The nanobody covered a mixed surface of helix and strand on its target, an HNH endonuclease domain protein. Charged helical side chains surrounded a small hydrophobic patch, and a neighbouring strand offered backbone groups for hydrogen bonding.

Target sequence, possibly a single domain: MEMITTEVFTNELTNILNEAKLKGISYIDIQSRDLHIRVGGYPGKNHRMPTCCTVMKKMMKSRDYIINQPPKGLGATLVIRYYIE

Starting nanobody: EVQLVESGGRLVRTGGSLRLSCAASGFTSDIKAMGWFRQAPGKEREVVAAIFLRNGGTWHADFVKGRFTISRDNAKNTVYLQMNSLKPEDTAVYYCAAGHLVGLAANAEYYDYWGQGTQVTVSS

Structure prediction before any mutation:
Amino acid sequence: MEMITTEVFTNELTNILNEAKLKGISYIDIQSRDLHIRVGGYPGKNHRMPTCCTVMKKMMKSRDYIINQPPKGLGATLVIRYYIE
Amino acid sequence: EVQLVESGGRLVRTGGSLRLSCAASGFTSDIKAMGWFRQAPGKEREVVAAIFLRNGGTWHADFVKGRFTISRDNAKNTVYLQMNSLKPEDTAVYYCAAGHLVGLAANAEYYDYWGQGTQVTVSS
């Protein structure tokens, strides 16, 4: 069950962004804690928060920006605004 | 049609406990999260706790950690907020909310459906 990989976070973030596009909103703010909770395994001893944050940052486009950067860069408080095309 | 009905709010003493219920009906499979928010007079609505329906994962605001617990009964389609160690500053109208697209549990704008609210008053 705890097969939480880069692909799992990527798929869920992609799904969220696609749903936002279908609803016609211009941007969505996503927090790493919330994304990880949505996919499961957080909180917990086997969490993959650094992986979650890395995926979130890698999926940013030129207009997207970090609203809140956690002190260590890869924590549960990371919030990114993704603009929807 | 999605409908959310809160219950359980009342007057309690400081240090007391209270359990709020939110009965949900009309849910579709694309509802992703439910949450509890609160609004005190003159203040902005703030998130208290949220639960993600796919896996039951929960989130609680820092100001209620250790005191409040969100939970869900799938069989009854009901979400609860167990409130312990209540303080006067917890006095507020508490709202149940549900959303299709919740990228940020704390942001009320991502919740599409709202209950009418239930008053919780904590006396000194």

All structures were computed, and each effect reflects a model's assessment of the predicted interface rather than a measurement. Numbering is sequential along each chain, not by an antibody scheme.

Initially, the binder's CDR2 loop lay against target Arg33, Asp34, Ile37 and Arg38. Its CDR3 loop placed Leu101 among target Ile16, Glu19, Ala20, Lys23 and Ile28, and also met the target strand at Asp29 and Gln31. Each candidate was built from and compared with the best design so far, called the reference.

## Candidate 1: A105K

Once A105K was made in CDR3, the predicted interaction with the target was severely undermined. Binder Ala105 had hydrogen-bonded through its backbone to target Asp34. A lysine near that acid might look attractive, but the candidate could not be placed reliably, leaving the cause uncertain. The starting design remained the reference.

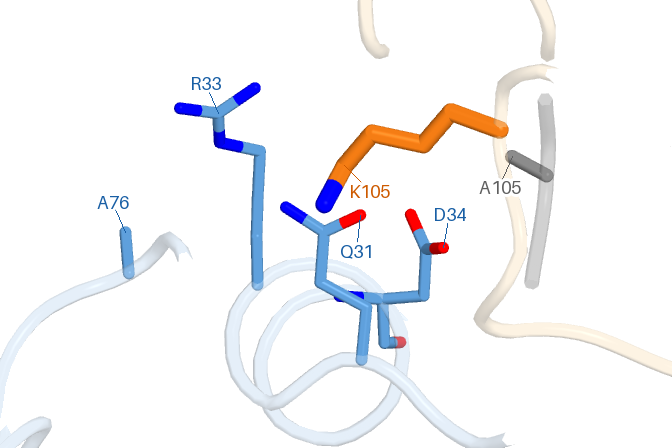
A105K is laid onto the earlier pose, with the old side chain gray, the new one orange, and target Gln31, Arg33, Asp34 and Ala76 blue. Dashes in these pictures mark polar contacts in a single prediction; a bond that most other predictions lack is treated as absent in the text.

## Candidate 2: F52Y and T58S

F52Y and T58S, applied together in CDR2, yielded a tighter predicted binder. Binder Phe52 had rested against target Asp34, Ile37 and Arg38. Tyrosine, which adds a hydroxyl to the ring, kept the packing on the latter two and hydrogen-bonded to Asp34. Binder residue 58 grazed target Ile37 before and after, and as serine also brushed Pro43. This comparison could not divide the credit, and both changes entered the reference.

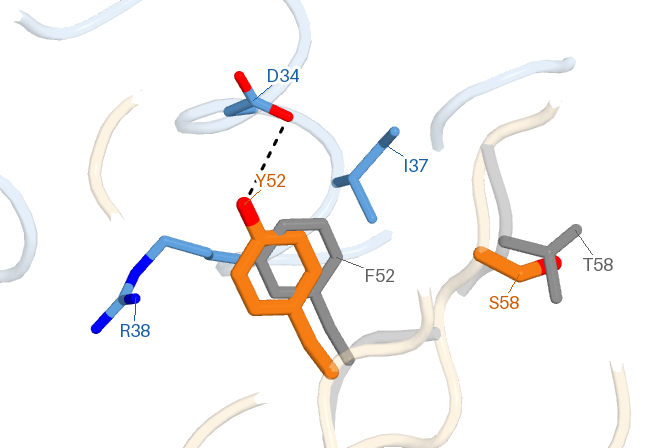
F52Y and T58S are shown with target Asp34, Ile37 and Arg38.

## Candidate 3: L101V

L101V in CDR3 was a probable impairment to modelled binding. Binder Leu101 had nestled against target Glu19, Ala20, Lys23 and Ile28, whereas valine only skimmed Glu19 and Arg38, apparently too short to fill the patch. Despite new packing elsewhere, the salt bridges from binder Lys32 to target Glu19 and binder Arg54 to target Glu12 disappeared, as did the backbone bond from binder Gly103 to target Gln31. Leucine stayed.

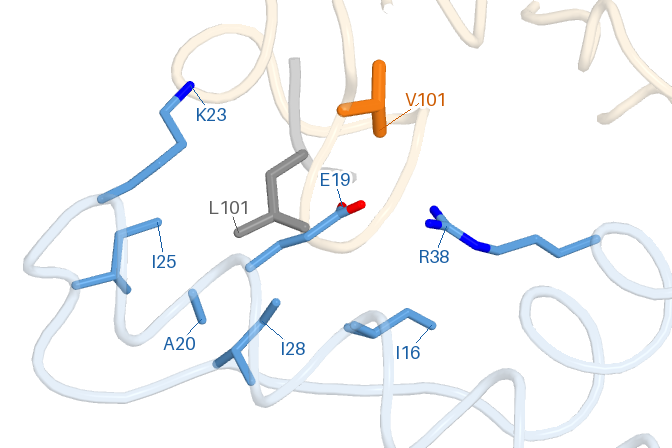
L101V is shown among target residues including Glu19, Ala20, Lys23 and Ile28.

## Candidate 4: N55D and V102F

With N55D in CDR2 and V102F in CDR3, the computed interaction was greatly weakened. Binder Asn55 had hydrogen-bonded to the backbone of target Ile37 and Arg38, while the backbone of binder Val102 bonded to that same arginine. No trustworthy arrangement emerged, and the pair alone could not reveal which change did the harm. Neither was kept.

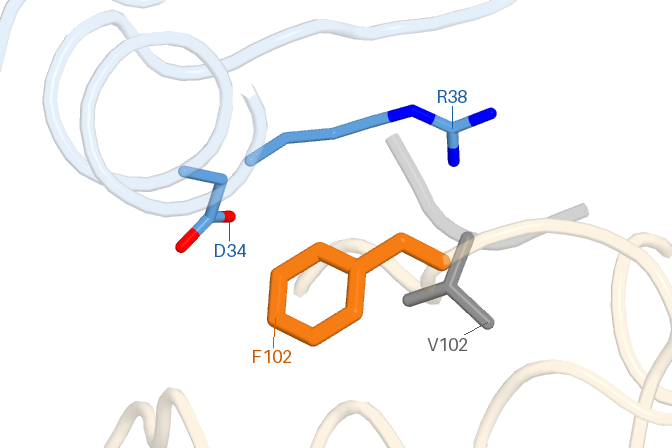
V102F is shown beside target Asp34 and Arg38.

## Candidate 5: S58T

S58T, which restored the original CDR2 threonine, yielded a looser predicted binder. Binder Ser58 had lightly touched target Ile37 and Pro43; threonine brushed only Ile37, and binder Tyr110 stopped packing against target Asp29. This reversal indicated that serine contributed when Tyr52 was present, although such faint contacts hardly explained why. Ser58 was retained.

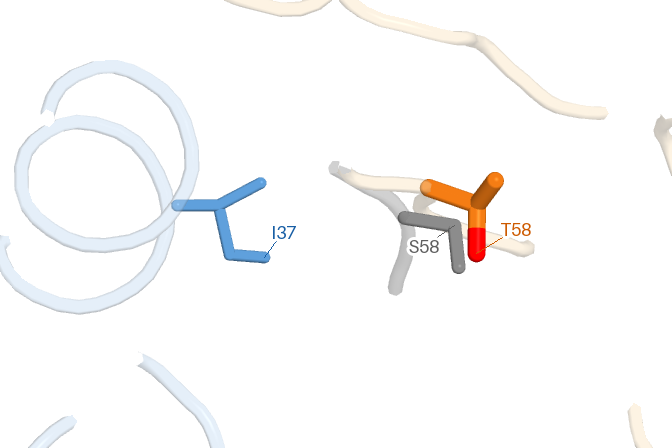
S58T is shown next to target Ile37.

## Candidate 6: N55D

N55D on its own was a probable major impairment, according to the prediction. The candidate had no dependable placement on the target. Asparagine can donate hydrogen bonds to backbone carbonyls and a charged aspartate cannot, so binder residue 55 plausibly lost its hold on target Ile37 and Arg38. This change was enough to account for candidate 4, leaving the effect of V102F unknown. The reference stood.

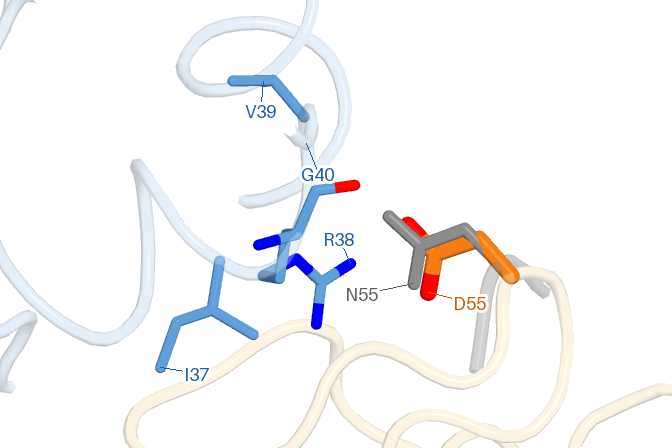
N55D is overlaid on the earlier pose near target Ile37, Arg38, Val39 and Gly40.

## Candidate 7: G57K

Once G57K was introduced into CDR2, the modelled interaction was badly undermined. Binder Gly57 had made only glancing contact with target Ile37, yet the lysine version could not be positioned with confidence. Glycine takes little room and permits unusual backbone angles, and the loop may have needed either property. It was kept.

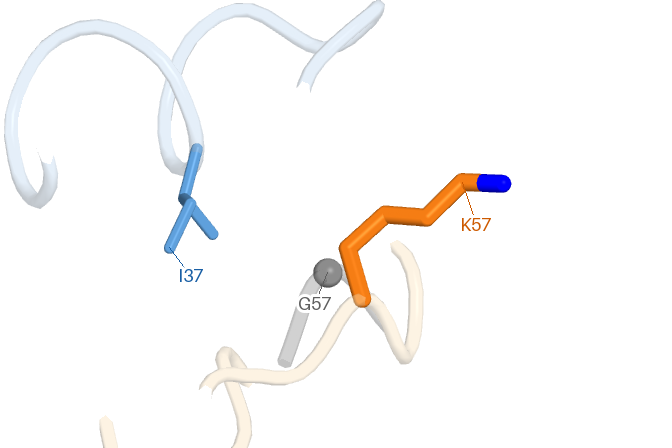
G57K is overlaid on the earlier pose beside target Ile37.

## Candidate 8: Y110V

Y110V, applied to CDR3, produced a binder expected to hold the target more loosely. Binder Tyr110 had lain against target Ile28 and Asp29 and hydrogen-bonded to the Asp29 backbone. Valine, lacking both ring and hydroxyl, merely grazed target Lys23. The nanobody shifted, and its Leu101 lost contact with target Ala20 and Ile28. New contacts, including a salt bridge from binder Asp62 to target Arg33, evidently did not compensate, and the change was dropped.

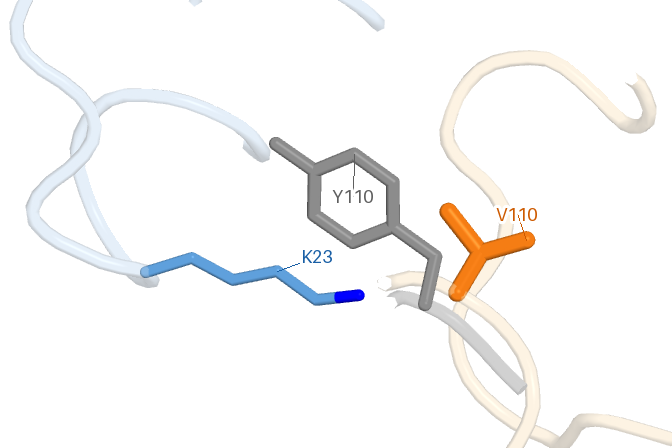
Y110V is shown near target Lys23, with the old binder laid onto the new pose.

## Candidate 9: L101S

For L101S, the prediction was a probable impairment. The small polar serine barely reached target Glu19 and Lys23, giving up leucine's packing. The binder moved and lost the same two salt bridges and backbone bond as with valine. Together, the two substitutions suggested that leucine's hydrophobic reach helped seat the wider interface, and it stayed in the reference.

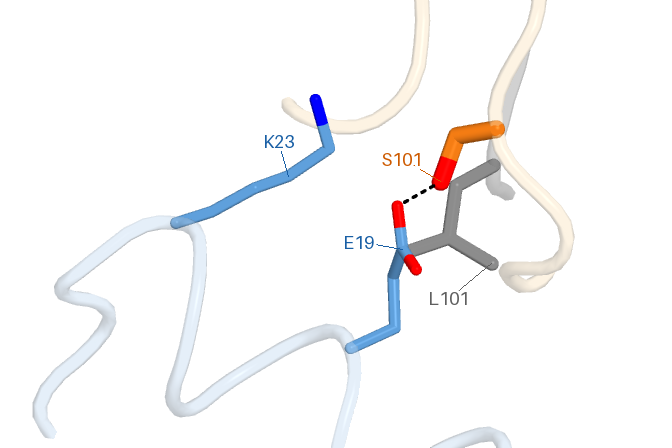
L101S is shown with target Glu19 and Lys23, the old binder superimposed on the new pose.

## Candidate 10: R54F and H100F

After R54F in CDR2 and H100F in CDR3 were made, the predicted interaction was weakened. Binder Arg54 had formed a salt bridge with target Glu12 and a hydrogen bond to the target's Arg38 backbone. A phenylalanine side chain can do neither, and it only brushed Arg38. Binder His100 had skimmed target Glu19 and Lys23, while Phe100 found no lasting contact, and the pose shifted. Losing arginine was a plausible cause, though it was not isolated. Both changes were discarded.

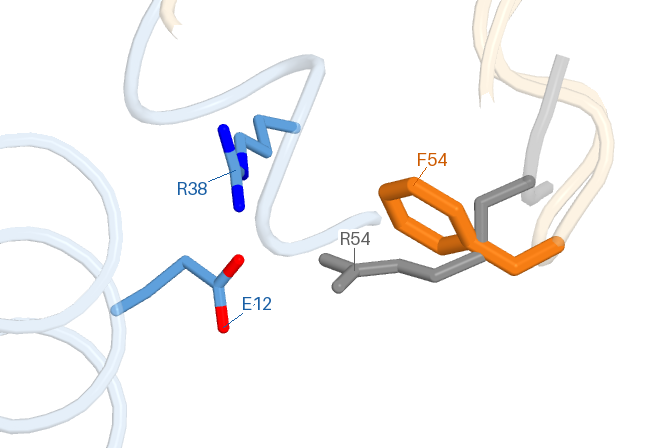
R54F is shown with target Glu12 and Arg38.

## Candidate 11: R54F and N55T

R54F and N55T together yielded a far looser binder in the computation, with no reliable bound arrangement. Both original CDR2 residues had hydrogen-bonded to the target backbone at Arg38, so the pair probably removed neighbouring anchors, along with the bridge to target Glu12. Their separate costs were unresolved, and neither change was adopted.

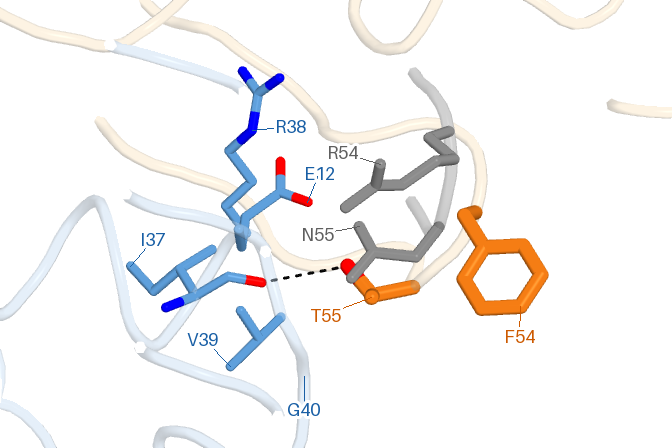
N55T and R54F are shown with target Glu12 and Ile37 through Gly40.

## Candidate 12: G103I

G103I in CDR3 was a probable severe impairment to predicted binding. Binder Gly103 had approached the target strand closely enough to bond backbone to backbone with Gln31. A branched side chain may not have fitted that arrangement, although no credible pose was available to confirm this. Glycine remained.

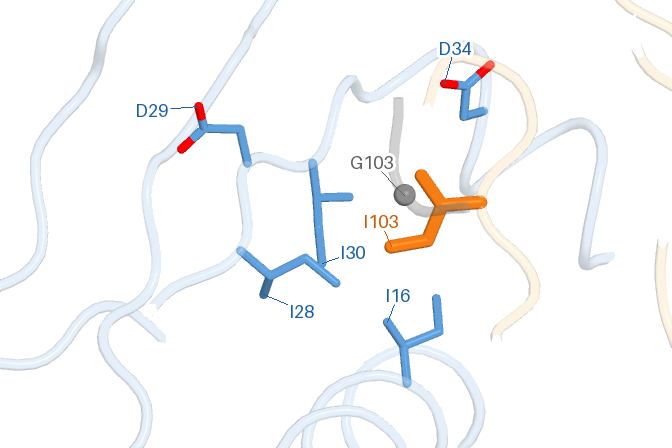
G103I is shown among target Ile16, Ile28, Asp29, Ile30 and Asp34.

## Candidate 13: H100V

Once H100V was made in CDR3, the modelled interaction was strengthened. Binder His100 had only grazed target Glu19 and Lys23, whereas valine packed against Lys23. Lysine carries a hydrocarbon stem beneath its charged tip, which may have suited a compact nonpolar neighbour. This candidate became the reference.

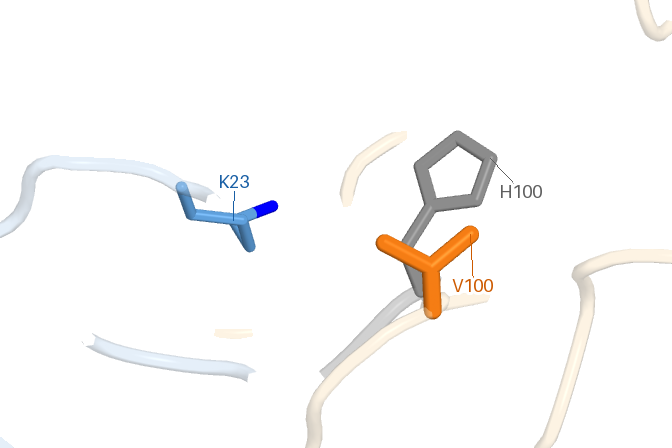
H100V is shown beside target Lys23.

## Candidate 14: N55E

N55E, applied to the new reference, yielded a much looser predicted binder whose position was uncertain. Glutamate is longer than aspartate but equally unable to donate hydrogen bonds to the backbone of target Ile37 and Arg38. The results with both acids suggested that this site wanted a donor and disfavored negative charge. Binder Asn55 stayed.

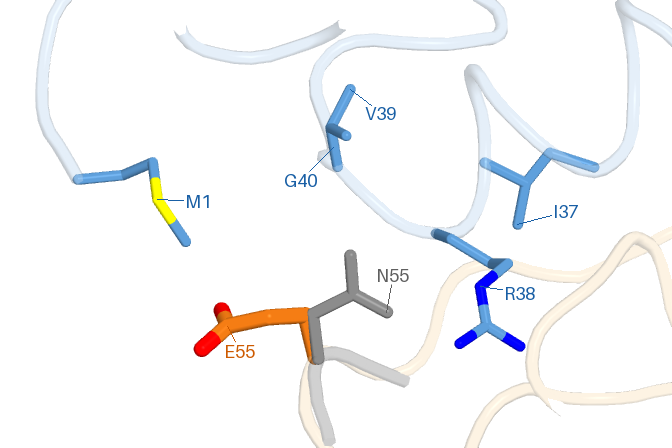
N55E is laid onto the earlier pose with target Met1 and Ile37 through Gly40.

## Candidate 15: L101Y and G103I

L101Y with G103I was computed to be a probable impairment. Binder Tyr101 only skimmed target Glu19 and Lys23, while binder Ile103 took over leucine's former patch of target Ile16, Glu19, Ala20, Lys23 and Ile28. Its backbone bonded to target Arg38, where glycine's had bonded to Gln31.

In this shifted pose, hydrogen bonds from binder Tyr52 to target Asp34 and binder Asn55 to target Ile37 were lost, although other contacts formed. Filling the patch from another loop position apparently came at a cost to CDR2. Neither change was carried forward.

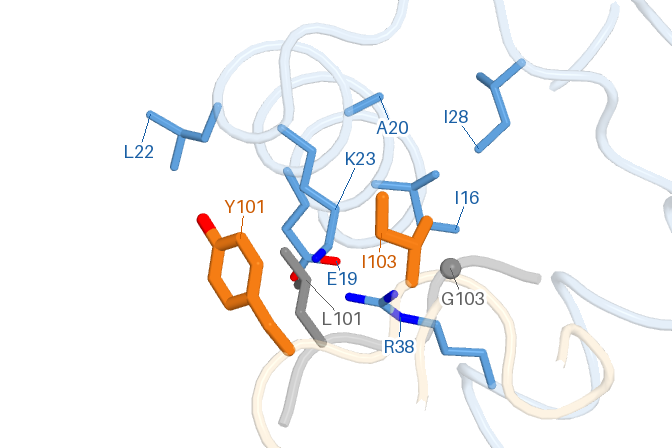
G103I and L101Y are shown near target Ile16, Glu19, Ala20, Lys23, Ile28 and Arg38, with the old binder laid onto the new pose.

## Candidate 16: A105L

With A105L in place, the predicted interaction was greatly strengthened. Binder Leu105 kept alanine's backbone hydrogen bond to target Asp34 and added packing against that residue. Binder Leu104 gained contact with target Ile30, and the bond from binder Tyr52 moved to the backbone of target Asp34, while that between binder Gly103 and target Gln31 was lost. Given the earlier lysine result, the benefit seemed to come from nonpolar bulk rather than size alone. Leu105 joined the reference.

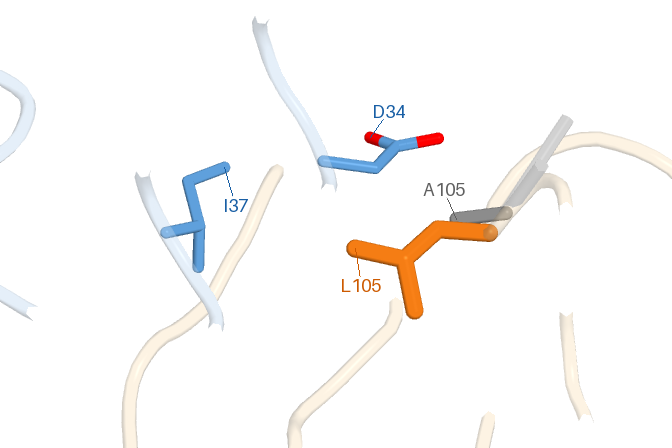
A105L is shown with target Asp34 and Ile37.

## Candidate 17: V100E

V100E yielded a binder predicted to be about equivalent to the reference. Binder Val100 by now touched target Lys23 only lightly, and glutamate formed a salt bridge with it. Exposed charges give up favorable contacts with water when they pair, which may explain the lack of a net gain. Valine was kept.

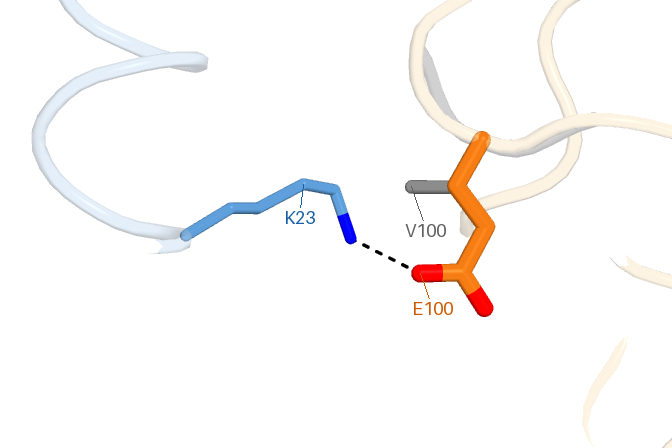
V100E is shown beside target Lys23.

## What the predictions favored

The best design was candidate 16, carrying F52Y, T58S, H100V and A105L. Its interface was modelled with confidence, and its predicted binding was far better than that of the start.

Final nanobody: EVQLVESGGRLVRTGGSLRLSCAASGFTSDIKAMGWFRQAPGKEREVVAAIYLRNGGSWHADFVKGRFTISRDNAKNTVYLQMNSLKPEDTAVYYCAAGVLVGLLANAEYYDYWGQGTQVTVSS

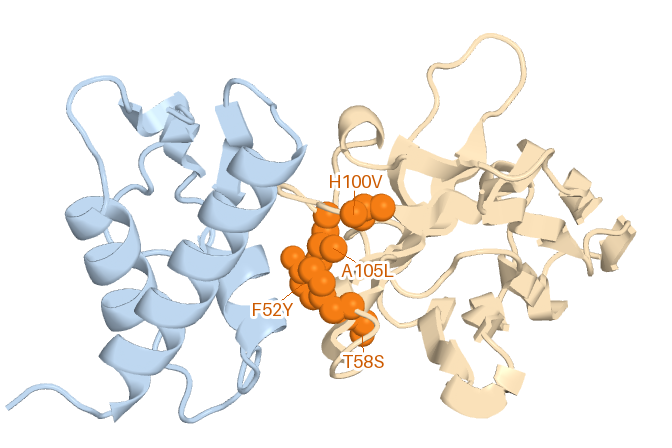
The final complex is shown with the target pale blue, the binder pale orange, and side chains that differ from the start as orange spheres.

In the binder's CDR3, the predictions favored well-fitted hydrophobic side chains: Leu101 in the patch around target Ala20 and Ile28, Leu105 against target Asp34, and Tyr110 on target Ile28 with a hydrogen bond to the Asp29 backbone. Binder Leu104 also lay along the strand but was never varied. Position 100 accepted either valine or glutamate beside target Lys23.

In CDR2, they favored hydrogen-bond donors facing target Asp34, Ile37 and Arg38, above all binder Asn55, accompanied by Tyr52 and Arg54, with small residues at 57 and 58. Salt bridges from binder Lys32, Arg54 and Asp112 to target Glu19, Glu12 and Lys23, respectively, completed the modelled interface.

The predictions argued against acids at binder position 55, lysine at 57 or 105, smaller residues at 101 or 110, and isoleucine at 103. Both candidates that replaced Arg54 also fared poorly. Gains came from refining the existing fit, while every candidate seen to shift the pose was predicted to bind less well, even with new contacts.